# Editing a minibinder against 7,8-dihydroneopterin aldolase

The target, 7,8-dihydroneopterin aldolase from Arcticibacter: MSATIKTISLEGIRFFSFHGFFPEEQILGTPFLVDVLTEMNSKDDDSDDLNLTVNYGRLFEITEEEMKIPRKLLEKVASSILNRIKHEFPELTKISVIIKKLTLPVRGEMQNAKVMLTYTR

The starting design, a helical minibinder of 90 residues: HRRFDRRDRERDIYDVLARYPYDRIVYLFLLIFVMQERFGLSEDELREHLKERYGFSDDEVKDVLKKYKKFKKENPDLFDAMKRFFGFNQ

Computed backbone of the complex, before any changes:
């Protein structure tokens, strides 16, 4: 019936990356924060077996690789990360990718712009 | 003699940038510089870009450009480093 729900996440990963819709943004770069949250049903909640959990080192590696590829839209970056995790870890029932752009050149004061994509199966 | 590498070059500019608060205002000024020097925008084109892309009013654009010119004059080493890094003014 029910199993333990396991959540594995990386939060507050800082990258200096070159994403941006306008060309000057992709040339100059700016800092971003990324969170990756995953959820799965745990079949054996007392196991000390890495094969029964998601490898957060691998989650970081996927995230780092995608953050190095400049894109115009942060949602494209987020979807690329999400889809790679989804493909590599098919047992996951939920994946959330959050990207925050920490400096914005727009009029108005705000802490950041945020894109969040969530996959649920 | 320093081995020239794209990664080493990128690190040098970010070491220079680390001496400045990389806040919204400094980021904006550096974007204006890139628009001027890399893309050759005239002052009129800069005004239009600041309004259309970044939402500034006419009065705000006047203020931003005035402060940008002052900041550029007061920080010649930063802007010289940017010219070298991005290959402006061939």
């Amino acid at each position: 019936m029910s199993a333990t729900i396991k959540t594995i996440s990386l939060e507050g990963i800082r990258f200096f990356s070159f994403h941006g819709f306008f060309p000057e943004e992709q040339i100059l770069g700016t800092p971003f924060l990324v969170d990756v949250l995953t959820e799965m049903n745990s079949k054996d909640d007392d196991s000390d077996d890495l094969n029964l959990t998601v490898n957060y080192g691998r989650l970081f590696e996927i995230t780092e690789e995608e953050m190095k590829i400049p894109r115009k839209l942060l949602e494209k970056v987020a979807s690329s990360i999400l889809n790679r995790i989804k493909h590599e870890f098919p047992e996951l029932t939920k994946i959330s990718v959050i990207i925050k752009k920490l400096t914005l050149p727009v009029r108005g004061e705000m802490q950041n712009a945020k894109v969040m994509l969530t996959y649920t199966r | 003699h320093r081995r020239f590498d794209r990664r080493d070059r990128e690190r040098d500019i970010y070491d220079v940038l680390a001496r400045y608060p990389y806040d919204r205002i400094v980021y904006l000024f550096l974007l204006i510089f890139v628009m001027q020097e890399r893309f050759g925008l005239s002052e009129d084109e800069l005004r239009e870009h600041l309004k259309e892309r970044y939402g500034f009013s006419d009065d705000e654009v006047k203020d931003v450009l005035k402060k940008y010119k002052k900041f550029k004059k007061e920080n010649p080493d930063l802007f010289d480093a940017m010219k070298r890094f991005f290959g402006f003014n061939q």

The site on the target combined a short helical stretch from Pro23 to Leu28, neighbouring residues including Phe16, Phe22 and Pro31, and a loop from Leu102 to Glu109. The binder laid its second helix across the helical stretch and the loop, with its first helix beside Phe16 and its third and fourth near Arg107. Nothing here was measured: every structure and every effect on binding is a computed prediction.

A script chose the edits. Each round was built on and compared with the baseline, the best design up to that point.

## Round 1: E60I

E60I, in the binder's fourth helix, was predicted to diminish binding. Glu60 had lain against the target's Arg107 and formed a salt bridge with it. Isoleucine, branched and uncharged, found no lasting partner, so the lost charge pair was the likely cost.

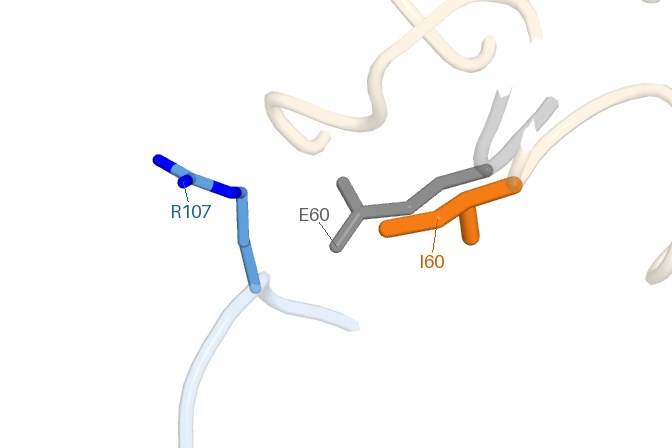
E60I beside Arg107, with the old side chain in gray, the new one in orange and target residues in blue. Throughout, dashed lines are the polar contacts of just the one model drawn; the text counts only contacts that most of the models share.

## Round 2: E60K

Reversing the charge with E60K was also predicted to diminish binding. Lys60 did not engage the target's Arg107, as one would expect of two positive groups. The backbone of the binder's Gly55 picked up a hydrogen bond to that arginine, but apparently this was no substitute.

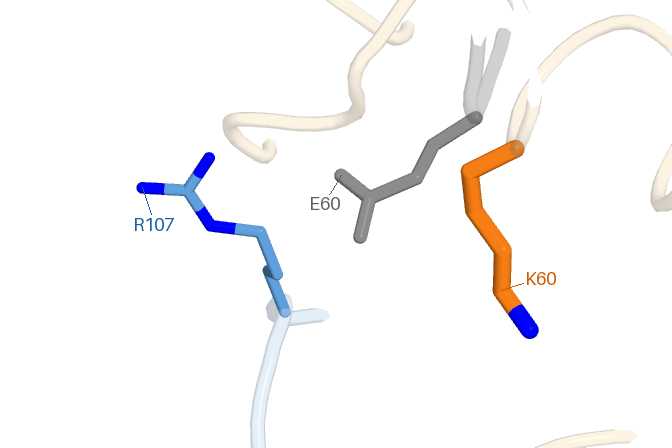
E60K and the target's Arg107.

## Round 3: E60Q

With E60Q, predicted binding again diminished. Glutamine is nearly the same shape as glutamate and still rested against the target's Arg107, but it could not form the salt bridge. This suggested that the charge itself mattered, and the starting design remained the baseline.

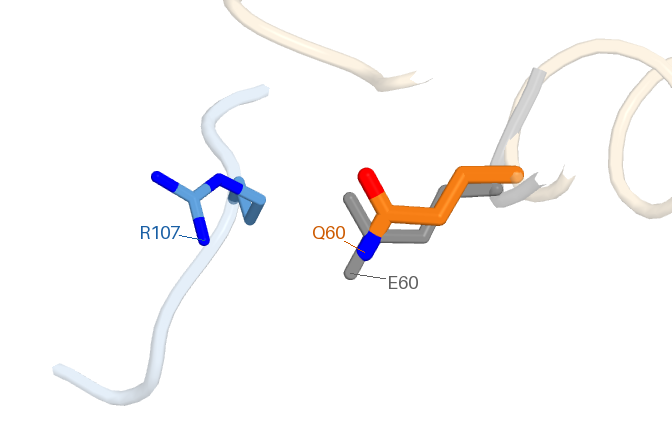
E60Q next to the target's Arg107.

## Round 4: R53N

R53N, in the third helix, left predicted binding essentially unchanged and was not kept. Arg53 had touched the target's Phe22 and formed a salt bridge with its Glu24. Asn53 retained only the Phe22 contact, while the binder's His49 gained a hydrogen bond to Glu24, which may have made up the difference.

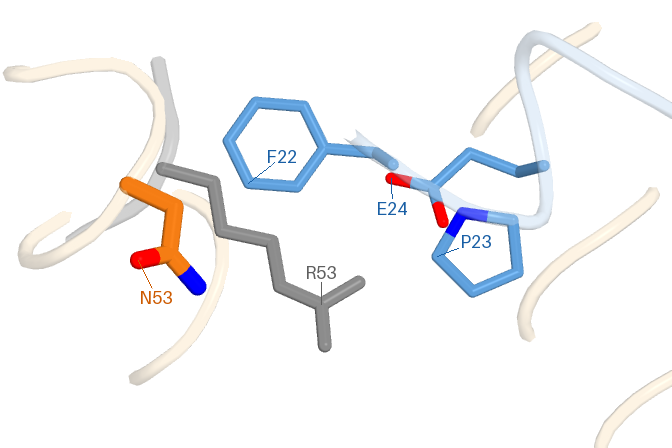
R53N with the target's Phe22, Pro23 and Glu24.

## Round 5: F56Y

F56Y, in the loop between the third and fourth helices, was predicted to boost binding and became the baseline. Phe56 had leaned on the target's Val106 and Arg107. Tyrosine kept those contacts and added hydrogen bonds to the backbone of Pro105 and Val106. A loop often leaves backbone groups available for bonding, and the added hydroxyl probably exploited them without disturbing the fit of the ring.

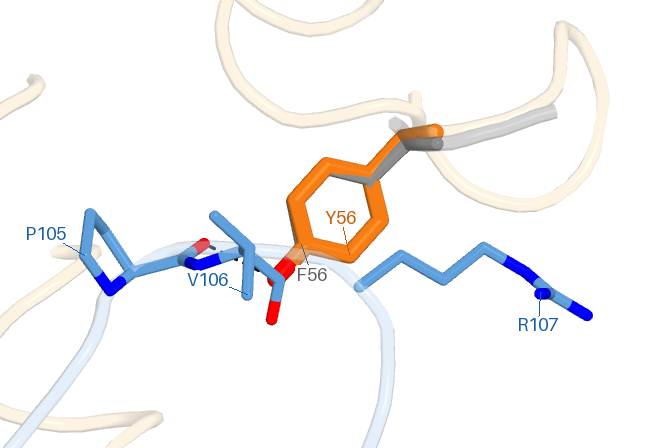
F56Y against the target's Pro105, Val106 and Arg107.

## Round 6: R53A

R53A was predicted to diminish binding sharply. Alanine reached neither Phe22 nor Glu24 on the target. The whole binder shifted, and its Tyr14 and Tyr22 lost some of their contacts too. Since asparagine had been tolerated without a salt bridge, losing the support of Phe22 seemed the better explanation.

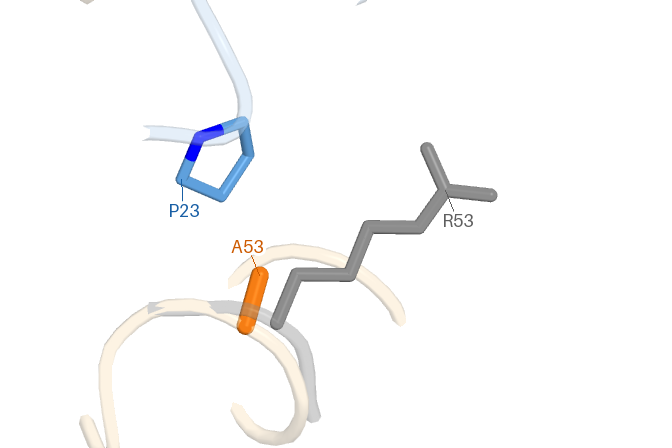
R53A near the target's Pro23, with the old binder laid onto the new pose.

## Round 7: Y27H

Predicted binding diminished with Y27H, in the second helix. Tyr27 had spread across the target's Leu28, Thr30, Thr103, Leu104 and Pro105. The smaller histidine formed a hydrogen bond to Thr103 but covered only that residue and Pro105. In this setting, the new bond apparently did not repay the lost packing.

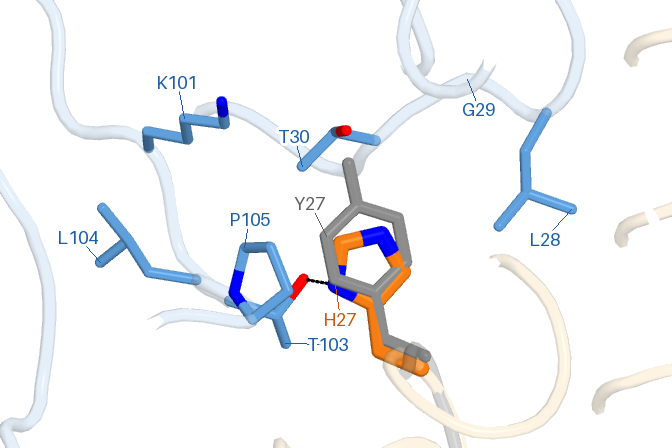
Y27H among the target's Leu28, Thr30, Thr103, Leu104 and Pro105.

## Round 8: R53S

R53S brought a large predicted drop in binding. Like alanine, serine let go of the target's Phe22 and Glu24, and nearby the binder's Tyr56 lost its hydrogen bond to Val106. Polarity alone seemed insufficient: the side chains that had fared better here were those long enough to reach Phe22.

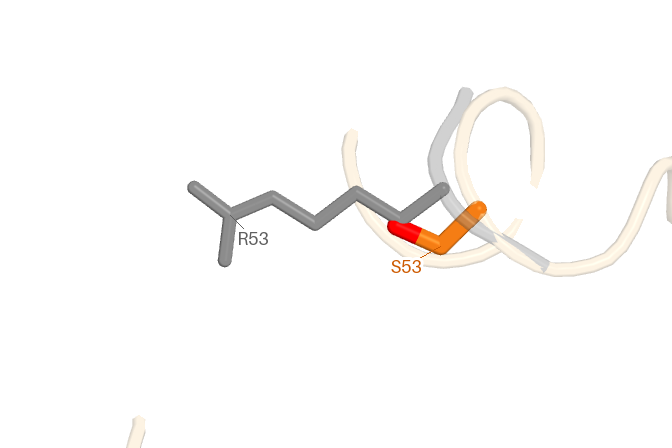
R53S, with the old binder laid onto the new pose and no target residue close enough to draw.

## Round 9: E60N

E60N was predicted to diminish binding severely. The variant could not be placed reliably on the target, so its contacts could not be read. Asparagine lacks both the charge and the reach that glutamate had brought to the target's Arg107, though why it fared so much worse than isoleucine or lysine was unclear.

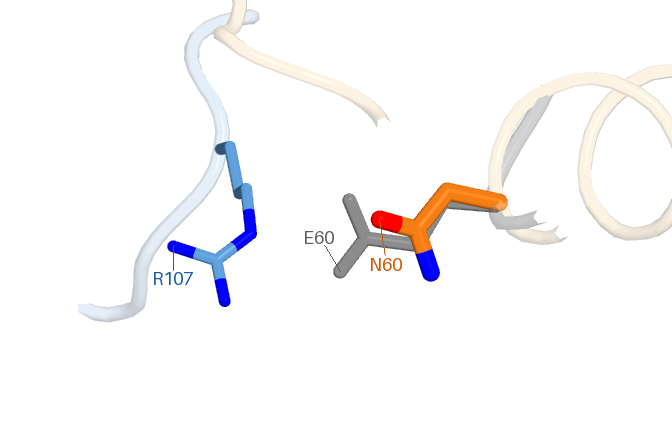
E60N and the target's Arg107, with the variant laid onto the earlier design's pose.

## Round 10: Y22H

Y22H, in the first helix, made little difference to predicted binding, and the baseline stood. Tyr22 had touched the target's Phe16, Thr30 and Pro31, and had hydrogen-bonded to the backbone of Gly29 and, through its own backbone, to Thr103. His22 held none of these consistently. The contacts did not explain why so much could go at so little cost.

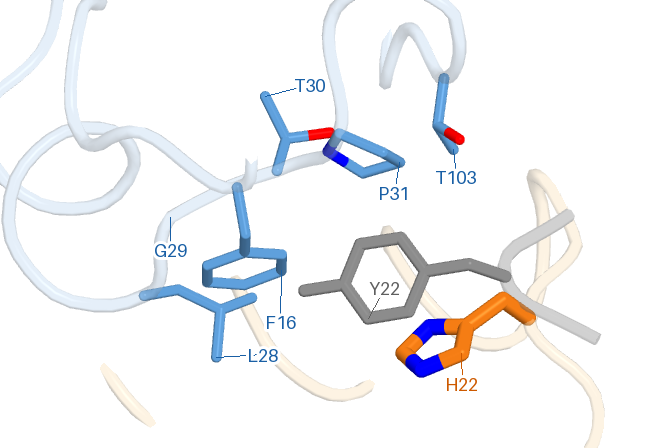
Y22H with the target's Phe16, Gly29, Thr30, Pro31 and Thr103.

## Round 11: R24E

The charge reversal R24E, in the second helix, was predicted to diminish binding. In the baseline, Arg24 had formed a salt bridge with the target's Glu109 and a hydrogen bond to the backbone of Gly108. The new glutamate merely grazed Leu102 to Leu104 and Met110. It probably suffered both from losing those bonds and from bringing a negative charge toward Glu109.

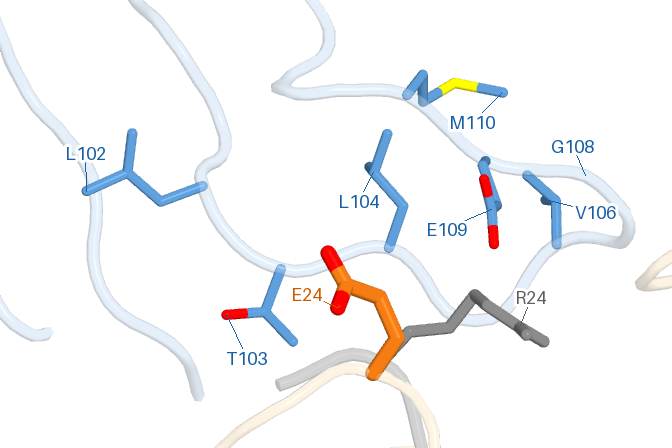
R24E beside the target's Leu102 to Leu104, Gly108, Glu109 and Met110.

## Round 12: L28P and E60Q

Together, L28P and E60Q were predicted to diminish binding greatly, and no dependable bound arrangement emerged. The binder's Leu28 had only brushed the target's Pro105, but it sat within the second helix, which a proline could well distort. E60Q removed the charge facing the target's Arg107 and had been unfavorable before. With L28P untested alone, the damage could not be apportioned.

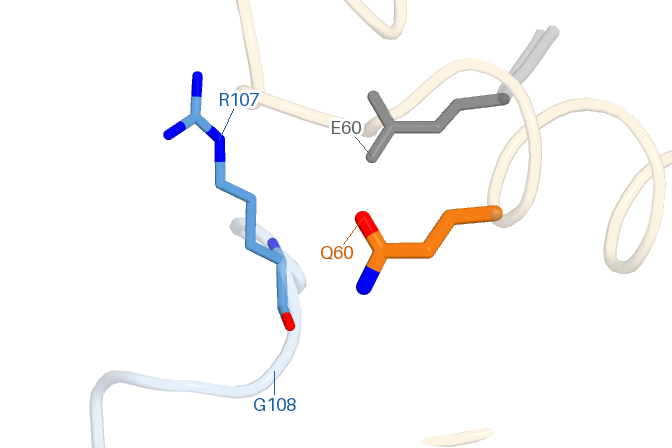
The E60Q edit of this pair, with the target's Arg107 and Gly108.

## Round 13: Y56R

Y56R diminished predicted binding. Arginine preserved the hydrogen bonds to the target's backbone at Pro105 and Val106 and still touched Arg107, but it no longer nestled against Val106. It also put a positive charge beside Arg107. Taken with phenylalanine, this suggested that tyrosine excelled by offering a ring and a hydrogen-bonding group at once.

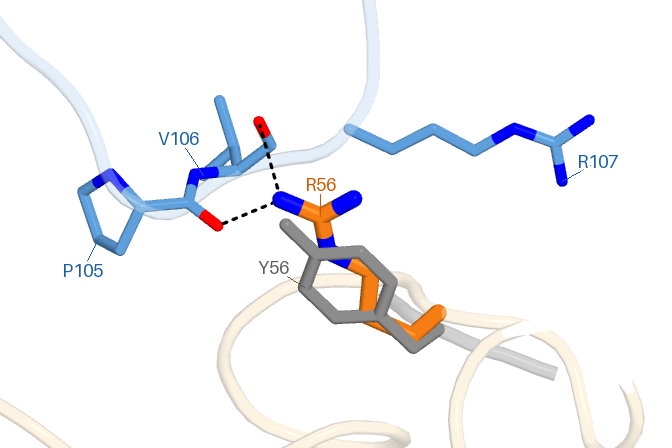
Y56R facing the target's Pro105, Val106 and Arg107.

## Round 14: P21A and Y27H

The pair P21A and Y27H was predicted to boost binding and was carried forward alongside F56Y. Pro21, in the first helix, had made no persistent contact. Ala21 settled against the target's Phe16 and Pro31, and its backbone hydrogen-bonded to Thr103, perhaps using the amide hydrogen that proline lacks. His27 gave up part of tyrosine's broad footprint but touched the target's Leu28 and Thr103 and bonded to the backbone of Gly29.

The first helix also engaged differently: the binder's Leu17 reached the target's Leu28, Ala18 met Phe16, and Tyr22 exchanged its bond to Gly29 for one to Arg14. Because Y27H alone had been unfavorable on the same baseline, P21A appeared necessary for the gain. Whether it would have sufficed alone was not tested.

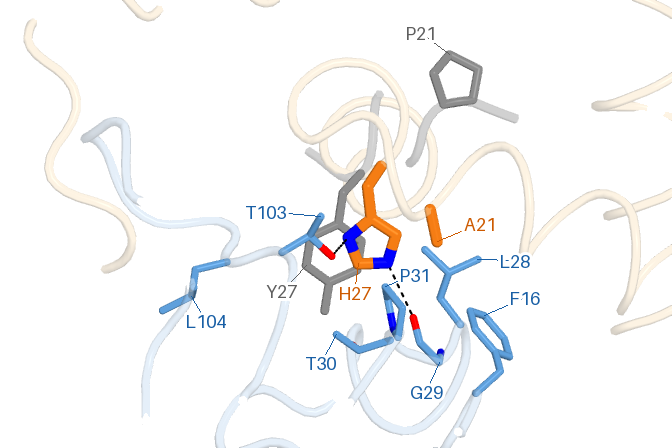
P21A and Y27H with the target's Phe16, Leu28, Gly29, Pro31 and Thr103.

## Round 15: L28M

L28M was predicted to diminish binding markedly. Methionine made fuller contact with the target's Pro105 than leucine had, and the binder's Arg53 regained a salt bridge to Glu24 that had lapsed. However, the binder's His27 left the target's Leu28, and His49 lost its hydrogen bond to Glu24. These exchanges hardly accounted for so large a drop; possibly the leucine helped hold the second helix in place.

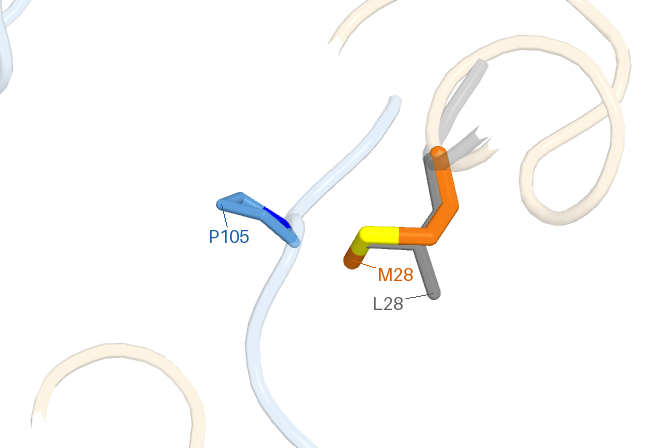
L28M next to the target's Pro105.

## Round 16: A18Q

A18Q, in the first helix, boosted predicted binding and joined the baseline. Both side chains touched the target's Phe16, though the longer glutamine may have covered more of the ring. The binder's Phe86 gained contact with the target's Leu28 as Leu17 lost it, while Tyr14 left the target's Phe18 and His27 lost its bond to Gly29. This mixed picture gave no clear reason for the gain.

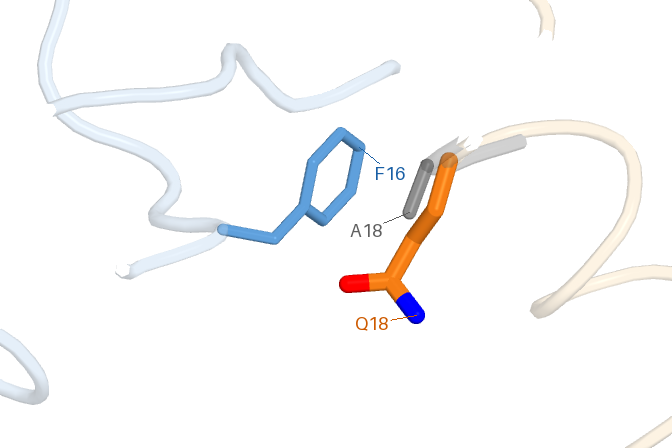
A18Q against the target's Phe16.

## Round 17: D12V

D12V, also in the first helix, was predicted to diminish binding and was not kept. Neither aspartate nor valine made regular contact with the target, so the effect was presumably indirect. The binder's Tyr14 slipped off the target's Phe16, although His27 gained hydrogen bonds to Gly29 and Thr103. Exchanging a charged residue for a greasy, branched one may have unsettled the helix.

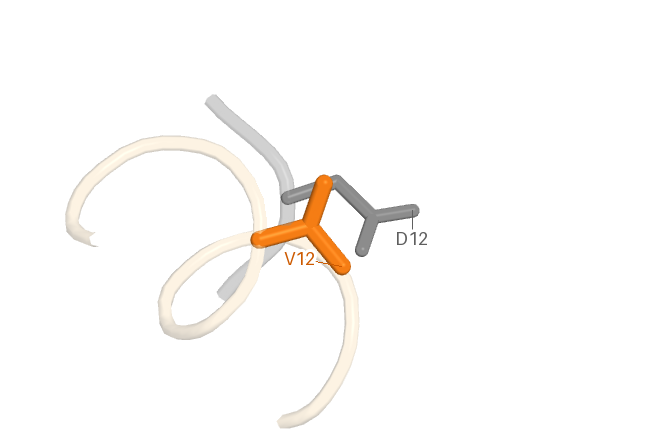
D12V, with no target residue near enough to be drawn.

## The resulting design

The best design came from round 16 and carried A18Q, P21A, Y27H and F56Y. It was predicted to bind far better than the start, and its interface was modelled with confidence.

Its sequence: HRRFDRRDRERDIYDVLQRYAYDRIVHLFLLIFVMQERFGLSEDELREHLKERYGYSDDEVKDVLKKYKKFKKENPDLFDAMKRFFGFNQ

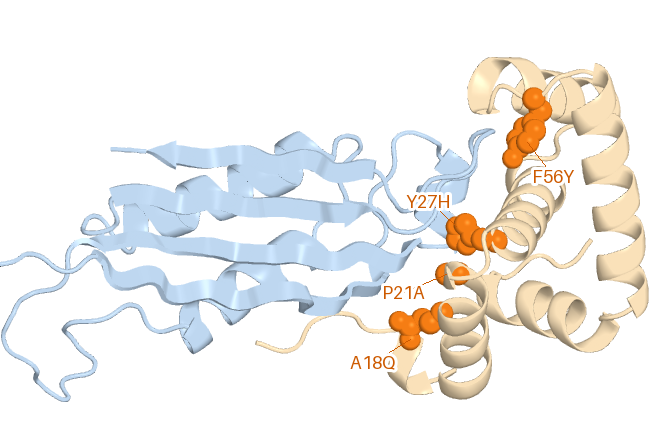
The final complex, with the target in pale blue, the binder in pale orange and the side chains that differ from the start as orange spheres.

## What this target wants from a binder

At the target's Pro105 to Arg107, the predictions favored a ring able to hydrogen-bond to the backbone, supplied by the binder's Tyr56, and a negative charge for Arg107, supplied by Glu60. Every replacement of that glutamate fared worse. The binder's Tyr54 also bonded to the Arg107 backbone and to Glu24, though it was never varied.

Around the target's helical stretch, the models showed hydrophobic cover from the binder's Leu30, Leu31, Val34, Met35, Phe39 and Phe86, likewise untested. At binder position 53, the predictions favored a side chain that reached the target's Phe22, with the salt bridge apparently optional. Near the target's Phe16 and Pro31, they favored Gln18 and the combination of Ala21 with His27, while position 22 had accepted histidine in an earlier baseline.

The predictions argued against very short side chains at binder position 53, arginine at 56, glutamate at 24, valine at 12, and histidine at 27 without Ala21. They also favored leaving the binder's Leu28 alone, even though it hardly met the target.